# An antibody Fv against a bacterial cupin domain protein

The starting design is an antibody Fv that sits across several strands and loops of a bacterial cupin domain protein.

Target sequence: MSAAYLHIADLCREAQPPENGILSRTIYQDDRIKAVLFGFAAGQELSEHTASTPATLQFLSGEATLLLGEDEKPAGPGTFVQMGAGLKHAIHAKTPTVMLLLLHKDKA

Starting design: VH: EVQLVQSGAEVKKPGSSVKVSCKASGGNFRLYTFSWVRQAPGQGLEWMGGILPVLVTTNYAQKFQGRVTITADESTSTAYMELSSLRSEDTAVYYCARHSLKKGGVNSWGQGTLVTVSS VL: NFMLTQPHSVSESPGKTVTISCTRSSGSKGKQFFYWYQQRPGSAPTTVIYRNDKRPSGVPDRFSGSIDSSSNSASLTISGLKTEDEADYYCQSFDSSLEEEVFGGGTKLTVL

Here is the predicted structure of the unmutated complex.
């Protein structure tokens, strides 16, 4: 049985970037949404890919480069991205970076 | 430098299935997209699909939709491609490939796995 | 929904320059990157150009890539040809409507 809500006071504390490598945590999942929190060490990447569902990226700390299709965009605290299914994208952390990913699932 | 080592060649009968493995070494397996590309004898390269392990997101070429399943096992750093309902036209070398934003899109290819489908 | 068209073969002498074209059949601009792969006989492909015009580490600077948005095409140029450049060359781009990677038919380069 799940609680009526999930409360996390500070997402950055839940996925502090390690000295090397990456931390990822699924912080919430149900039939409609999957929320994954990433902590990237500087220089780490999430490789080019597409998703079969719409996705939201929310950057919480650090600096990164986004590749959205062919468009390179800087990303930092407060950067928000909403993208449709099928858009190829990638993230490269320039500094230690915390990012929230929301995947919007279809209900079966 | 990442190395991709694939399972050995297989001979299969029509109507059966094959599962090819691709073990990655020397990198963060879960953060990189792995794709499968095949090449029939004397033919060009043909993309079949791919997976990003950390998100368990897969994309399949429409031609193979319903016959191909791509999976990943983070504990062994191994990607898999399973092709079912095999036909003689599926005789090909099957390659896995790893994608990297920084160093060249596809920056590593496996050695290839020959799958022969014959009666 | 597009195809990538390459010449079937090209040939040129050592020391010369060759250009291999890759033309996308659709007029729609996906603004999708082009990639180039080299495949020697009996070997797995290797990447020689990524994201239109960038070289992976270890690829000689005599390999270059370019795009022409007006003709919806990309080109691989190899200068100072060497006999070891003899191989098959494939272009590749992404079809965002199908969510598929598309390869060209390949070009056989002969260095005479």
């Amino acid at each position: 049985m799940s609680a009526a809500y999930l409360h996390i006071a500070d997402l950055c504390r839940e996925a502090q970037p390690p000295e090397n490598g990456i931390l990822s945590r699924t912080i919430y999942q149900d039939d409609r949404i999957k929320a994954v929190l990433f902590g990237f060490a500087a220089g780490q990447e999430l490789s080019e890919h597409t998703a079969s569902t719409p996705a939201t990226l929310q950057f919480l700390s650090g600096e990164a480069t986004l590749l959205l299709g062919e468009d390179e965009k800087p990303a930092g605290p407060g950067t928000f991205v909403q993208m449709g299914a099928g858009l190829k994208h990638a993230i490269h952390a320039k500094t230690p970076t915390v990012m929230l990913l929301l995947l919007h699932k279809d209900k079966a | 430098e990442v190395q991709l080592v694939q399972s050995g060649a297989e001979v299969k009968k029509p109507g059966s299935s094959v599962k090819v493995s691709c073990k990655a070494s020397g990198g963060n397996f879960r953060l990189y997209t792995f794709s499968w590309v095949r090449q029939a004898p004397g033919q060009g390269l043909e993309w079949m699909g791919g997976i990003l392990p950390v998100l368990v997101t897969t994309n399949y070429a429409q031609k193979f939709q319903g016959r191909v399943t791509i999976t990943a096992d983070e504990s062994t750093s191994t990607a898999y491609m399973e092709l079912s309902s095999l036909r003689s036209e599926d005789t090909a070398v099957y390659y896995c490939a790893r994608h990297s934003l920084k160093k060249g899109g596809v920056n590593s290819w496996g050695q290839g796995t020959l799958v022969t489908v014959s009666s | 929904n597009f195809m990538l068209t390459q010449p079937h073969s090209v040939s040129e002498s050592p020391g010369k320059t060759v250009t291999i074209s890759c033309t996308r059949s659709s007029g729609s601009k996906g603004k999708q990157f082009f990639y180039w792969y080299q495949q020697r006989p009996g070997s797995a492909p290797t990447t020689v150009i990524y994201r239109n015009d960038k070289r992976p580490s270890g690829v000689p600077d005599r390999f270059s890539g370019s795009i022409d948005s007006s003709s919806n095409s990309a080109s691989l140029t190899i200068s100072g040809l060497k006999t070891e450049d003899e191989a098959d060359y494939y272009c590749q781009s992404f079809d965002s409507s199908l969510e598929e990677e598309v390869f060209g038919g390949g070009t056989k380069l002969t260095v005479l």

All structures and outcomes here are computed predictions, and none is a laboratory measurement. Numbering is sequential along each chain. Binder residues are marked heavy or light, and unmarked residues belong to the target.

Heavy CDR-H1 and CDR-H3 hydrogen-bond to the target stretch from Glu45 to Glu48, while CDR-H2 lays aliphatic side chains against Phe38, Leu46, His49 and Leu101. The light chain meets Leu67 and Glu70 and forms salt bridges with Glu72 and Lys88. Each mutant is made from, and compared with, the best design so far, called the template.

## CDR-H3 and its neighbors

The first mutant is heavy Leu101Phe/light Gln32Arg. Heavy Leu101 rests against Leu67, Ala90 and His92, and its backbone bonds to Glu45; the backbone of light Gln32 bonds to Glu70. Predicted binding is improved, and both replacements enter the template. The phenylalanine keeps the leucine's contacts and adds Ile91, whereas the arginine only grazes Glu70. Fuller coverage of a largely nonpolar patch is the likely reason, though neither replacement is tested alone.

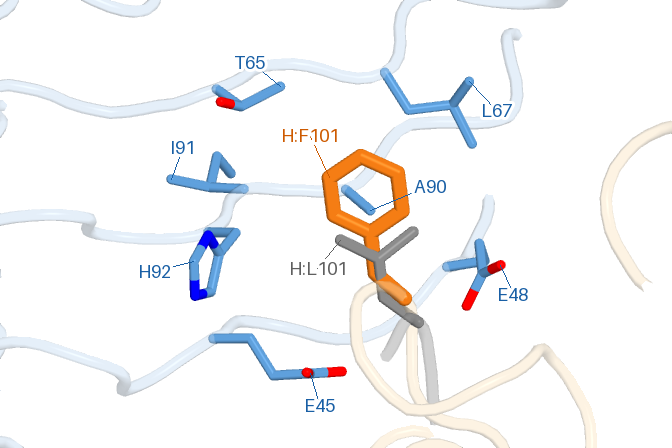
Heavy Leu101Phe among Leu67, Ala90, Ile91 and His92, with the old side chain gray, the new one orange and target residues blue. These views use one predicted model apiece and draw its polar contacts as dashes; the text counts only contacts that most of the models share.

In heavy Tyr32Asn/heavy Lys103Arg, the outgoing tyrosine lies against Glu45, and the lysine has no lasting target contact. The modelled interface deteriorates. The asparagine only skims Glu45 and Ser47, and the arginine finds no partner. Although heavy Leu31 gains contacts, a small amide probably cannot replace the ring's broad surface.

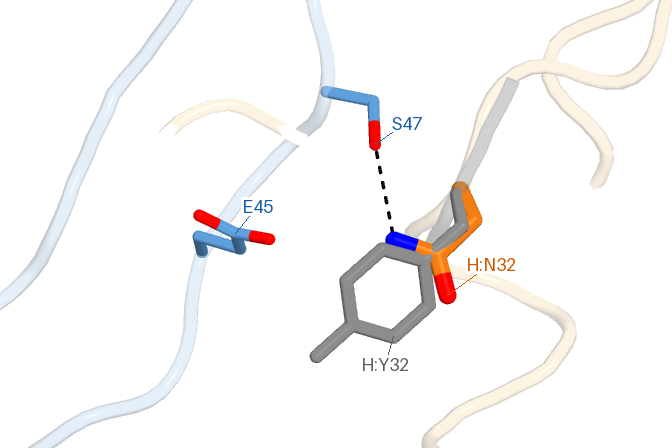
Heavy Tyr32Asn beside Glu45 and Ser47.

Heavy Phe101Ser/light Lys31His replaces the ring on the Leu67 patch and a lysine that touches Glu70 and pairs with Asp71. Predicted affinity falls. The serine bonds to Glu45 but leaves the patch, and heavy Ser100 loses its own bond to Glu45. The histidine meets Gly69 and Glu70 without a salt bridge. New CDR-H3 bonds to Glu48 apparently do not offset these losses.

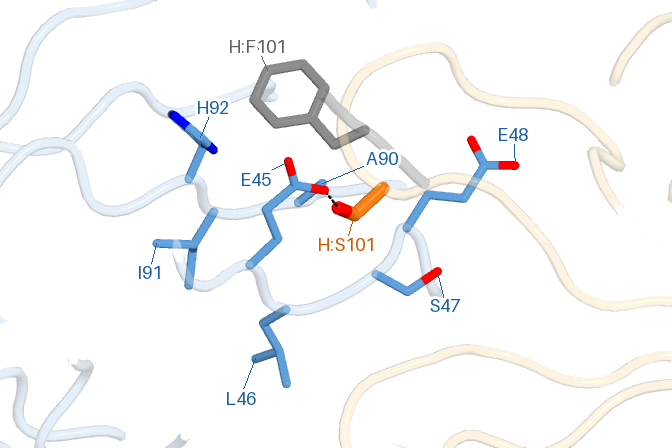
Heavy Phe101Ser with Glu45, Ser47, Ala90, Ile91 and His92.

Heavy Ser100Ala/light Phe94Val alters a serine bonded to Glu45 and a ring lying against Thr50 and Lys88. This mutant is expected to be a much weaker binder. Both new side chains make only glancing contacts, and the salt bridge from light Lys31 to Asp71 disappears. The missing hydroxyl, the missing ring or both could be responsible.

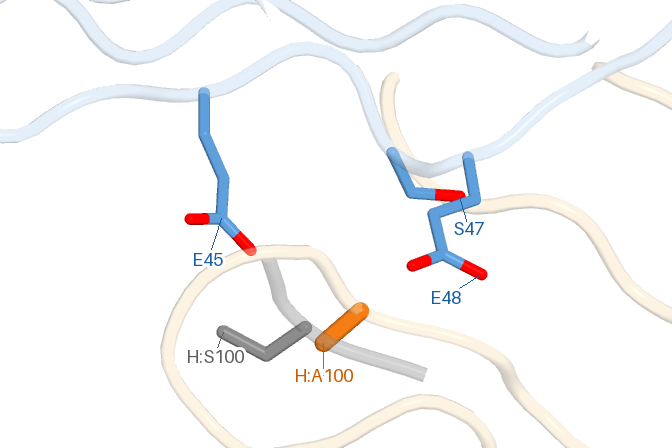
Heavy Ser100Ala near Glu45, Ser47 and Glu48.

## The Phe38 patch and the Thr50 loop

Next comes heavy Asn28Ser/heavy Leu55Tyr. The asparagine hydrogen-bonds to Gln44, and the leucine touches Phe38 and target Leu101. Predicted binding is reduced. The serine makes no persistent contact, while the tyrosine retains the leucine's partners and adds His49. The cost may lie in the lost hydrogen bond or in fitting a larger, more polar group onto a hydrophobic surface.

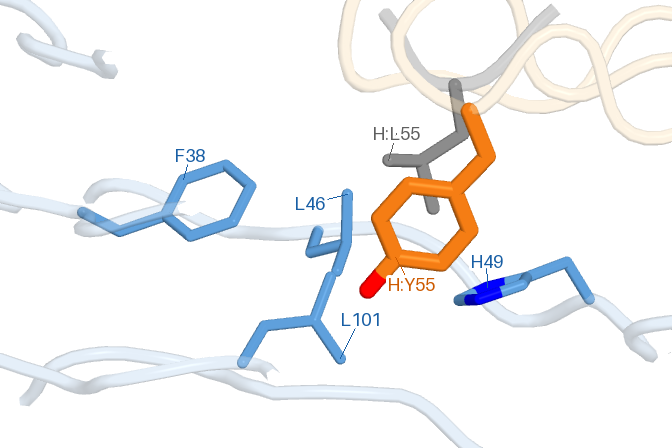
Heavy Leu55Tyr with the target's Phe38, Leu46, His49 and Leu101.

Heavy Phe101Ala/light Phe94Ile exchanges two rings, the first on the Leu67 patch and the second against Thr50 and Lys88. The modelled interface deteriorates sharply. No reliable placement of the Fv emerges, so new contacts cannot be described. Removing two broad packing surfaces at once plausibly leaves too little to hold it in position.

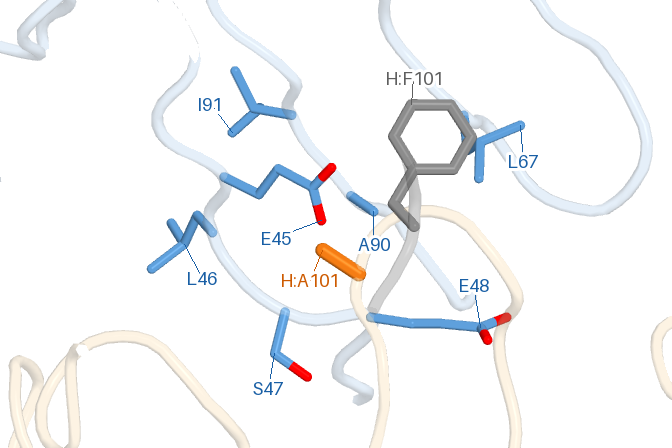
Heavy Phe101Ala with Glu45, Leu67, Ala90 and Ile91.

In heavy Ser100Tyr/light Phe94Val, the serine bonded to Glu45 becomes aromatic, and the ring beside Thr50 and Lys88 becomes aliphatic. Predicted affinity falls steeply. Again the pose is too uncertain for contacts to explain the result. Both mutants carrying light Val94 fare badly, but both also lose heavy Ser100, so the effects cannot be separated.

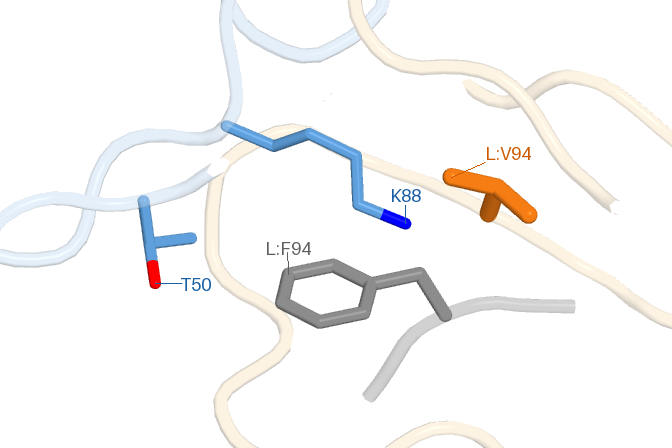
Light Phe94Val near Thr50 and Lys88, with the mutant laid onto the template's pose.

Heavy Val54Trp/heavy Thr57Tyr enlarges a valine touching Phe38 and a threonine that just reaches Thr50 and Ala51. Predicted binding is essentially unchanged, and the template stays. The tryptophan spans Phe38 and Leu46, and the tyrosine lies along Thr50, Ala51 and Ser52. There seems to be room for rings here, but the added contacts bring no net gain.

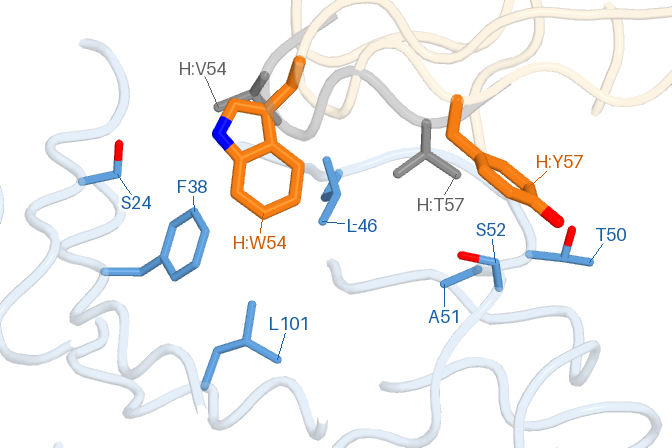
Heavy Val54Trp/heavy Thr57Tyr with Phe38, Leu46, Thr50, Ala51 and Ser52.

Heavy Tyr32Phe/heavy Asn59Tyr changes the tyrosine against Glu45 and an asparagine that brushes Thr50. The result is expected to be a weaker binder. The phenylalanine contacts Glu45 and Ser47, while the new tyrosine sits loosely by Glu48, His49 and Thr50. These contacts offer no clear explanation, although the hydroxyl of heavy Tyr32 is absent from both mutants at that position.

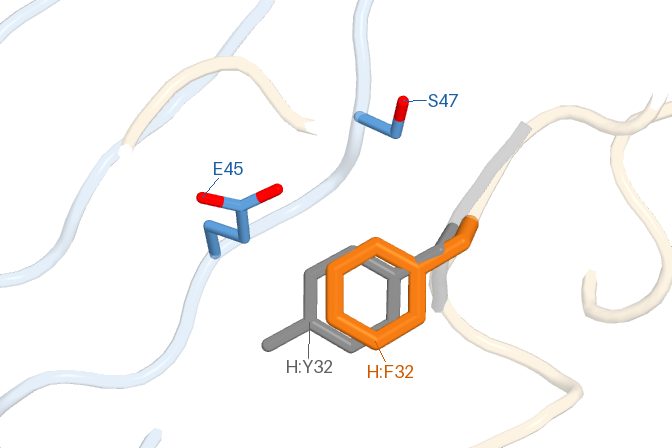
Heavy Tyr32Phe beside Glu45 and Ser47.

In light Arg32Asn/light Phe94Leu, the arginine is in marginal contact with Glu70 and the ring rests on Thr50 and Lys88. Predicted binding is reduced. Both new residues keep those partners, but light Lys31 loses its salt bridge to Asp71. Leucine may only partly substitute for the flat aromatic face, though the other replacement could contribute.

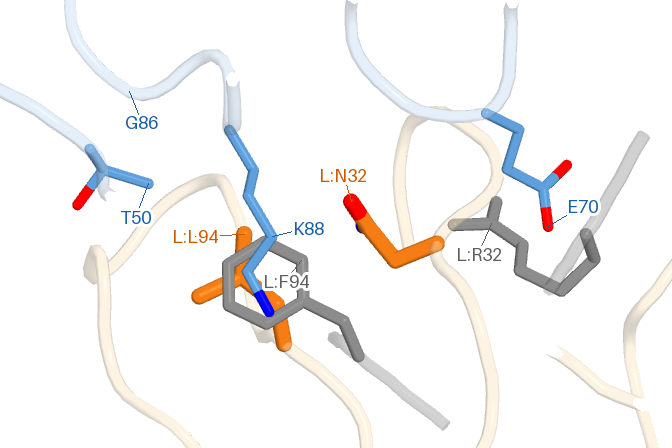
Light Arg32Asn/light Phe94Leu with Thr50, Glu70, Gly86 and Lys88.

## CDR-H1 and CDR-L1

Heavy Leu31Ala/heavy Gly104Ala involves a leucine that touches Ile22 and bonds backbone to backbone with Ser47, and a glycine with no stable target contact. Predicted affinity rises markedly, and this mutant becomes the template. Heavy Ala31 preserves both interactions, and heavy Ala104 stays off the target, so the contacts do not explain the gain. A shorter side chain might ease the backbone's approach, or replacing glycine might stiffen CDR-H3.

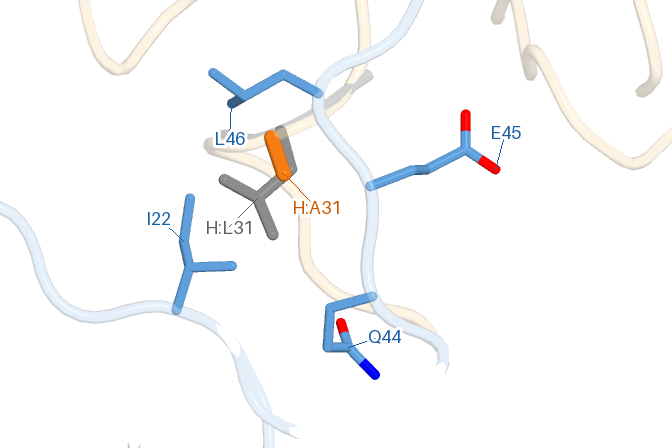
Heavy Leu31Ala near Ile22, Gln44, Glu45 and Leu46.

Light Gly30Tyr/light Arg32Thr replaces a glycine without a steady partner and the arginine at the fringe of Glu70. The modelled interface holds level, and neither replacement is kept. The tyrosine reaches Gly86 and Leu87, the threonine remains peripheral, and hydrogen bonds appear elsewhere. Heavy Arg30 and heavy Ala31 lose their packing against Ile22, however, so gains on one side may cancel losses on the other.

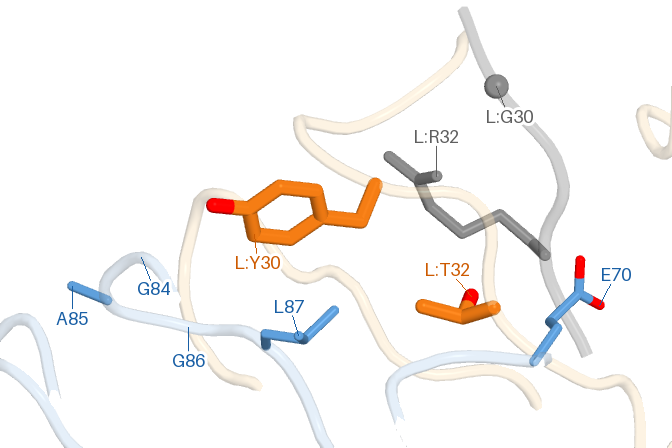
Light Gly30Tyr/light Arg32Thr with Glu70, Gly86 and Leu87, the template laid onto the mutant's pose.

## CDR-H2 and the CDR3 loops

In heavy Leu55Trp/heavy His99Tyr, the leucine contacts target Leu101 and the histidine's backbone bonds to Ser47. Predicted binding is greatly reduced. The tyrosine keeps that bond, and the tryptophan spreads over the target's Phe38, Leu46, His49, Leu101 and Leu103, but CDR-H1 packing against Ile22 is lost. Bulk at heavy position 55 may shift the Fv, consistent with the earlier tyrosine there, though losing the histidine may also matter.

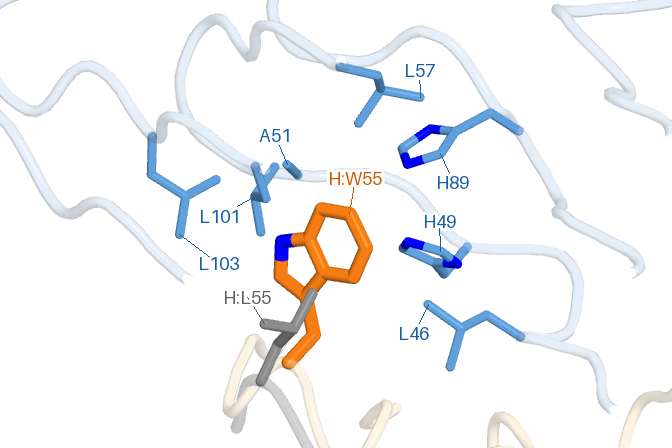
Heavy Leu55Trp among the target's Leu46, His49, Leu101 and Leu103.

Heavy Leu52Val/heavy Val54Ile changes the residues touching His49 and Phe38, respectively. A large fall in predicted affinity follows. Both contacts survive, and the isoleucine also reaches Ile22 and Ser24, while heavy Arg30 and heavy Ala31 no longer lie against Ile22. Since an earlier template tolerates tryptophan at heavy position 54, size there is an unlikely sole cause. Shortening heavy Leu52 may alter how the loops sit.

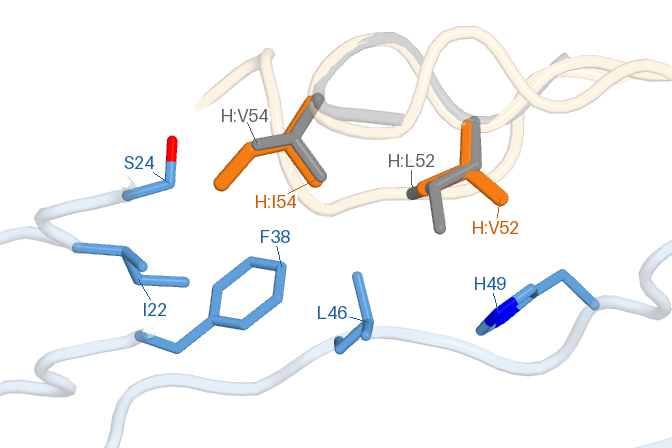
Heavy Leu52Val/heavy Val54Ile with Ile22, Ser24, Phe38 and His49.

Heavy Lys102Ser/light Glu101Tyr replaces two charged residues. The lysine touches His92 and bonds through its backbone to Glu45, and the glutamate pairs with Lys88. Predicted binding stays about the same, so the template is retained. The serine keeps the lysine's contacts and adds a side-chain bond to Glu45, while the tyrosine trades the salt bridge for a hydrogen bond to Glu48. These polar exchanges appear to balance.

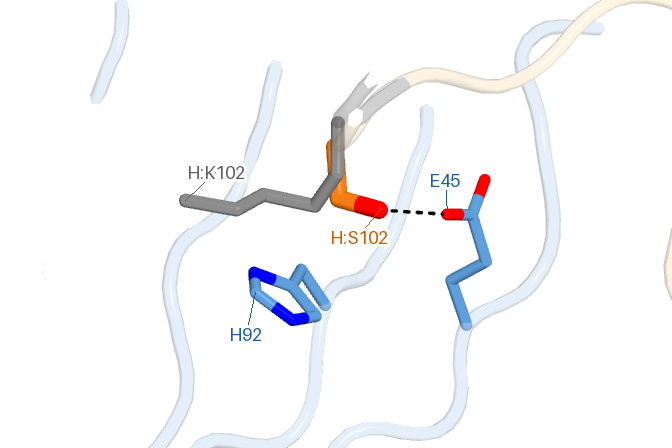
Heavy Lys102Ser beside Glu45 and His92.

## The whole interface

The best design is heavy Leu31Ala/heavy Leu101Phe/heavy Gly104Ala/light Gln32Arg. Its interface is confidently modelled, and it is expected to be a much stronger binder than the starting Fv.

Final design: VH: EVQLVQSGAEVKKPGSSVKVSCKASGGNFRAYTFSWVRQAPGQGLEWMGGILPVLVTTNYAQKFQGRVTITADESTSTAYMELSSLRSEDTAVYYCARHSFKKAGVNSWGQGTLVTVSS VL: NFMLTQPHSVSESPGKTVTISCTRSSGSKGKRFFYWYQQRPGSAPTTVIYRNDKRPSGVPDRFSGSIDSSSNSASLTISGLKTEDEADYYCQSFDSSLEEEVFGGGTKLTVL

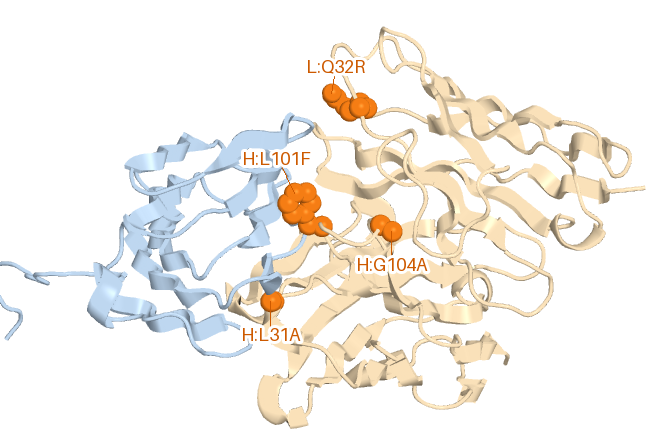
The final complex, with the target pale blue, the binder pale orange and side chains that differ from the start as orange spheres.

The predictions favor a binder that holds the Glu45 to Glu48 stretch with hydrogen bonds, using the backbone at heavy positions 31, 33, 99, 101 and 102 and the small hydroxyl side chains of heavy Thr33 and heavy Ser100. Around these they favor aromatic rings: heavy Phe101 on the patch of Leu67, Ala90, Ile91 and His92, light Phe94 against Thr50 and Lys88, and heavy Tyr32 over Glu45. They also prefer the alanine pair at heavy positions 31 and 104, and leucines at heavy positions 52 and 55.

Heavy positions 54, 57 and 102 and light positions 30, 32 and 101 accept certain replacements with little predicted change. Because replacements come in pairs, each single-position preference remains an inference. With that caution, the predictions advise against shrinking the interface rings, replacing heavy Ser100, shortening heavy Leu52 or putting a large ring at heavy position 55, even when it touches more of the target.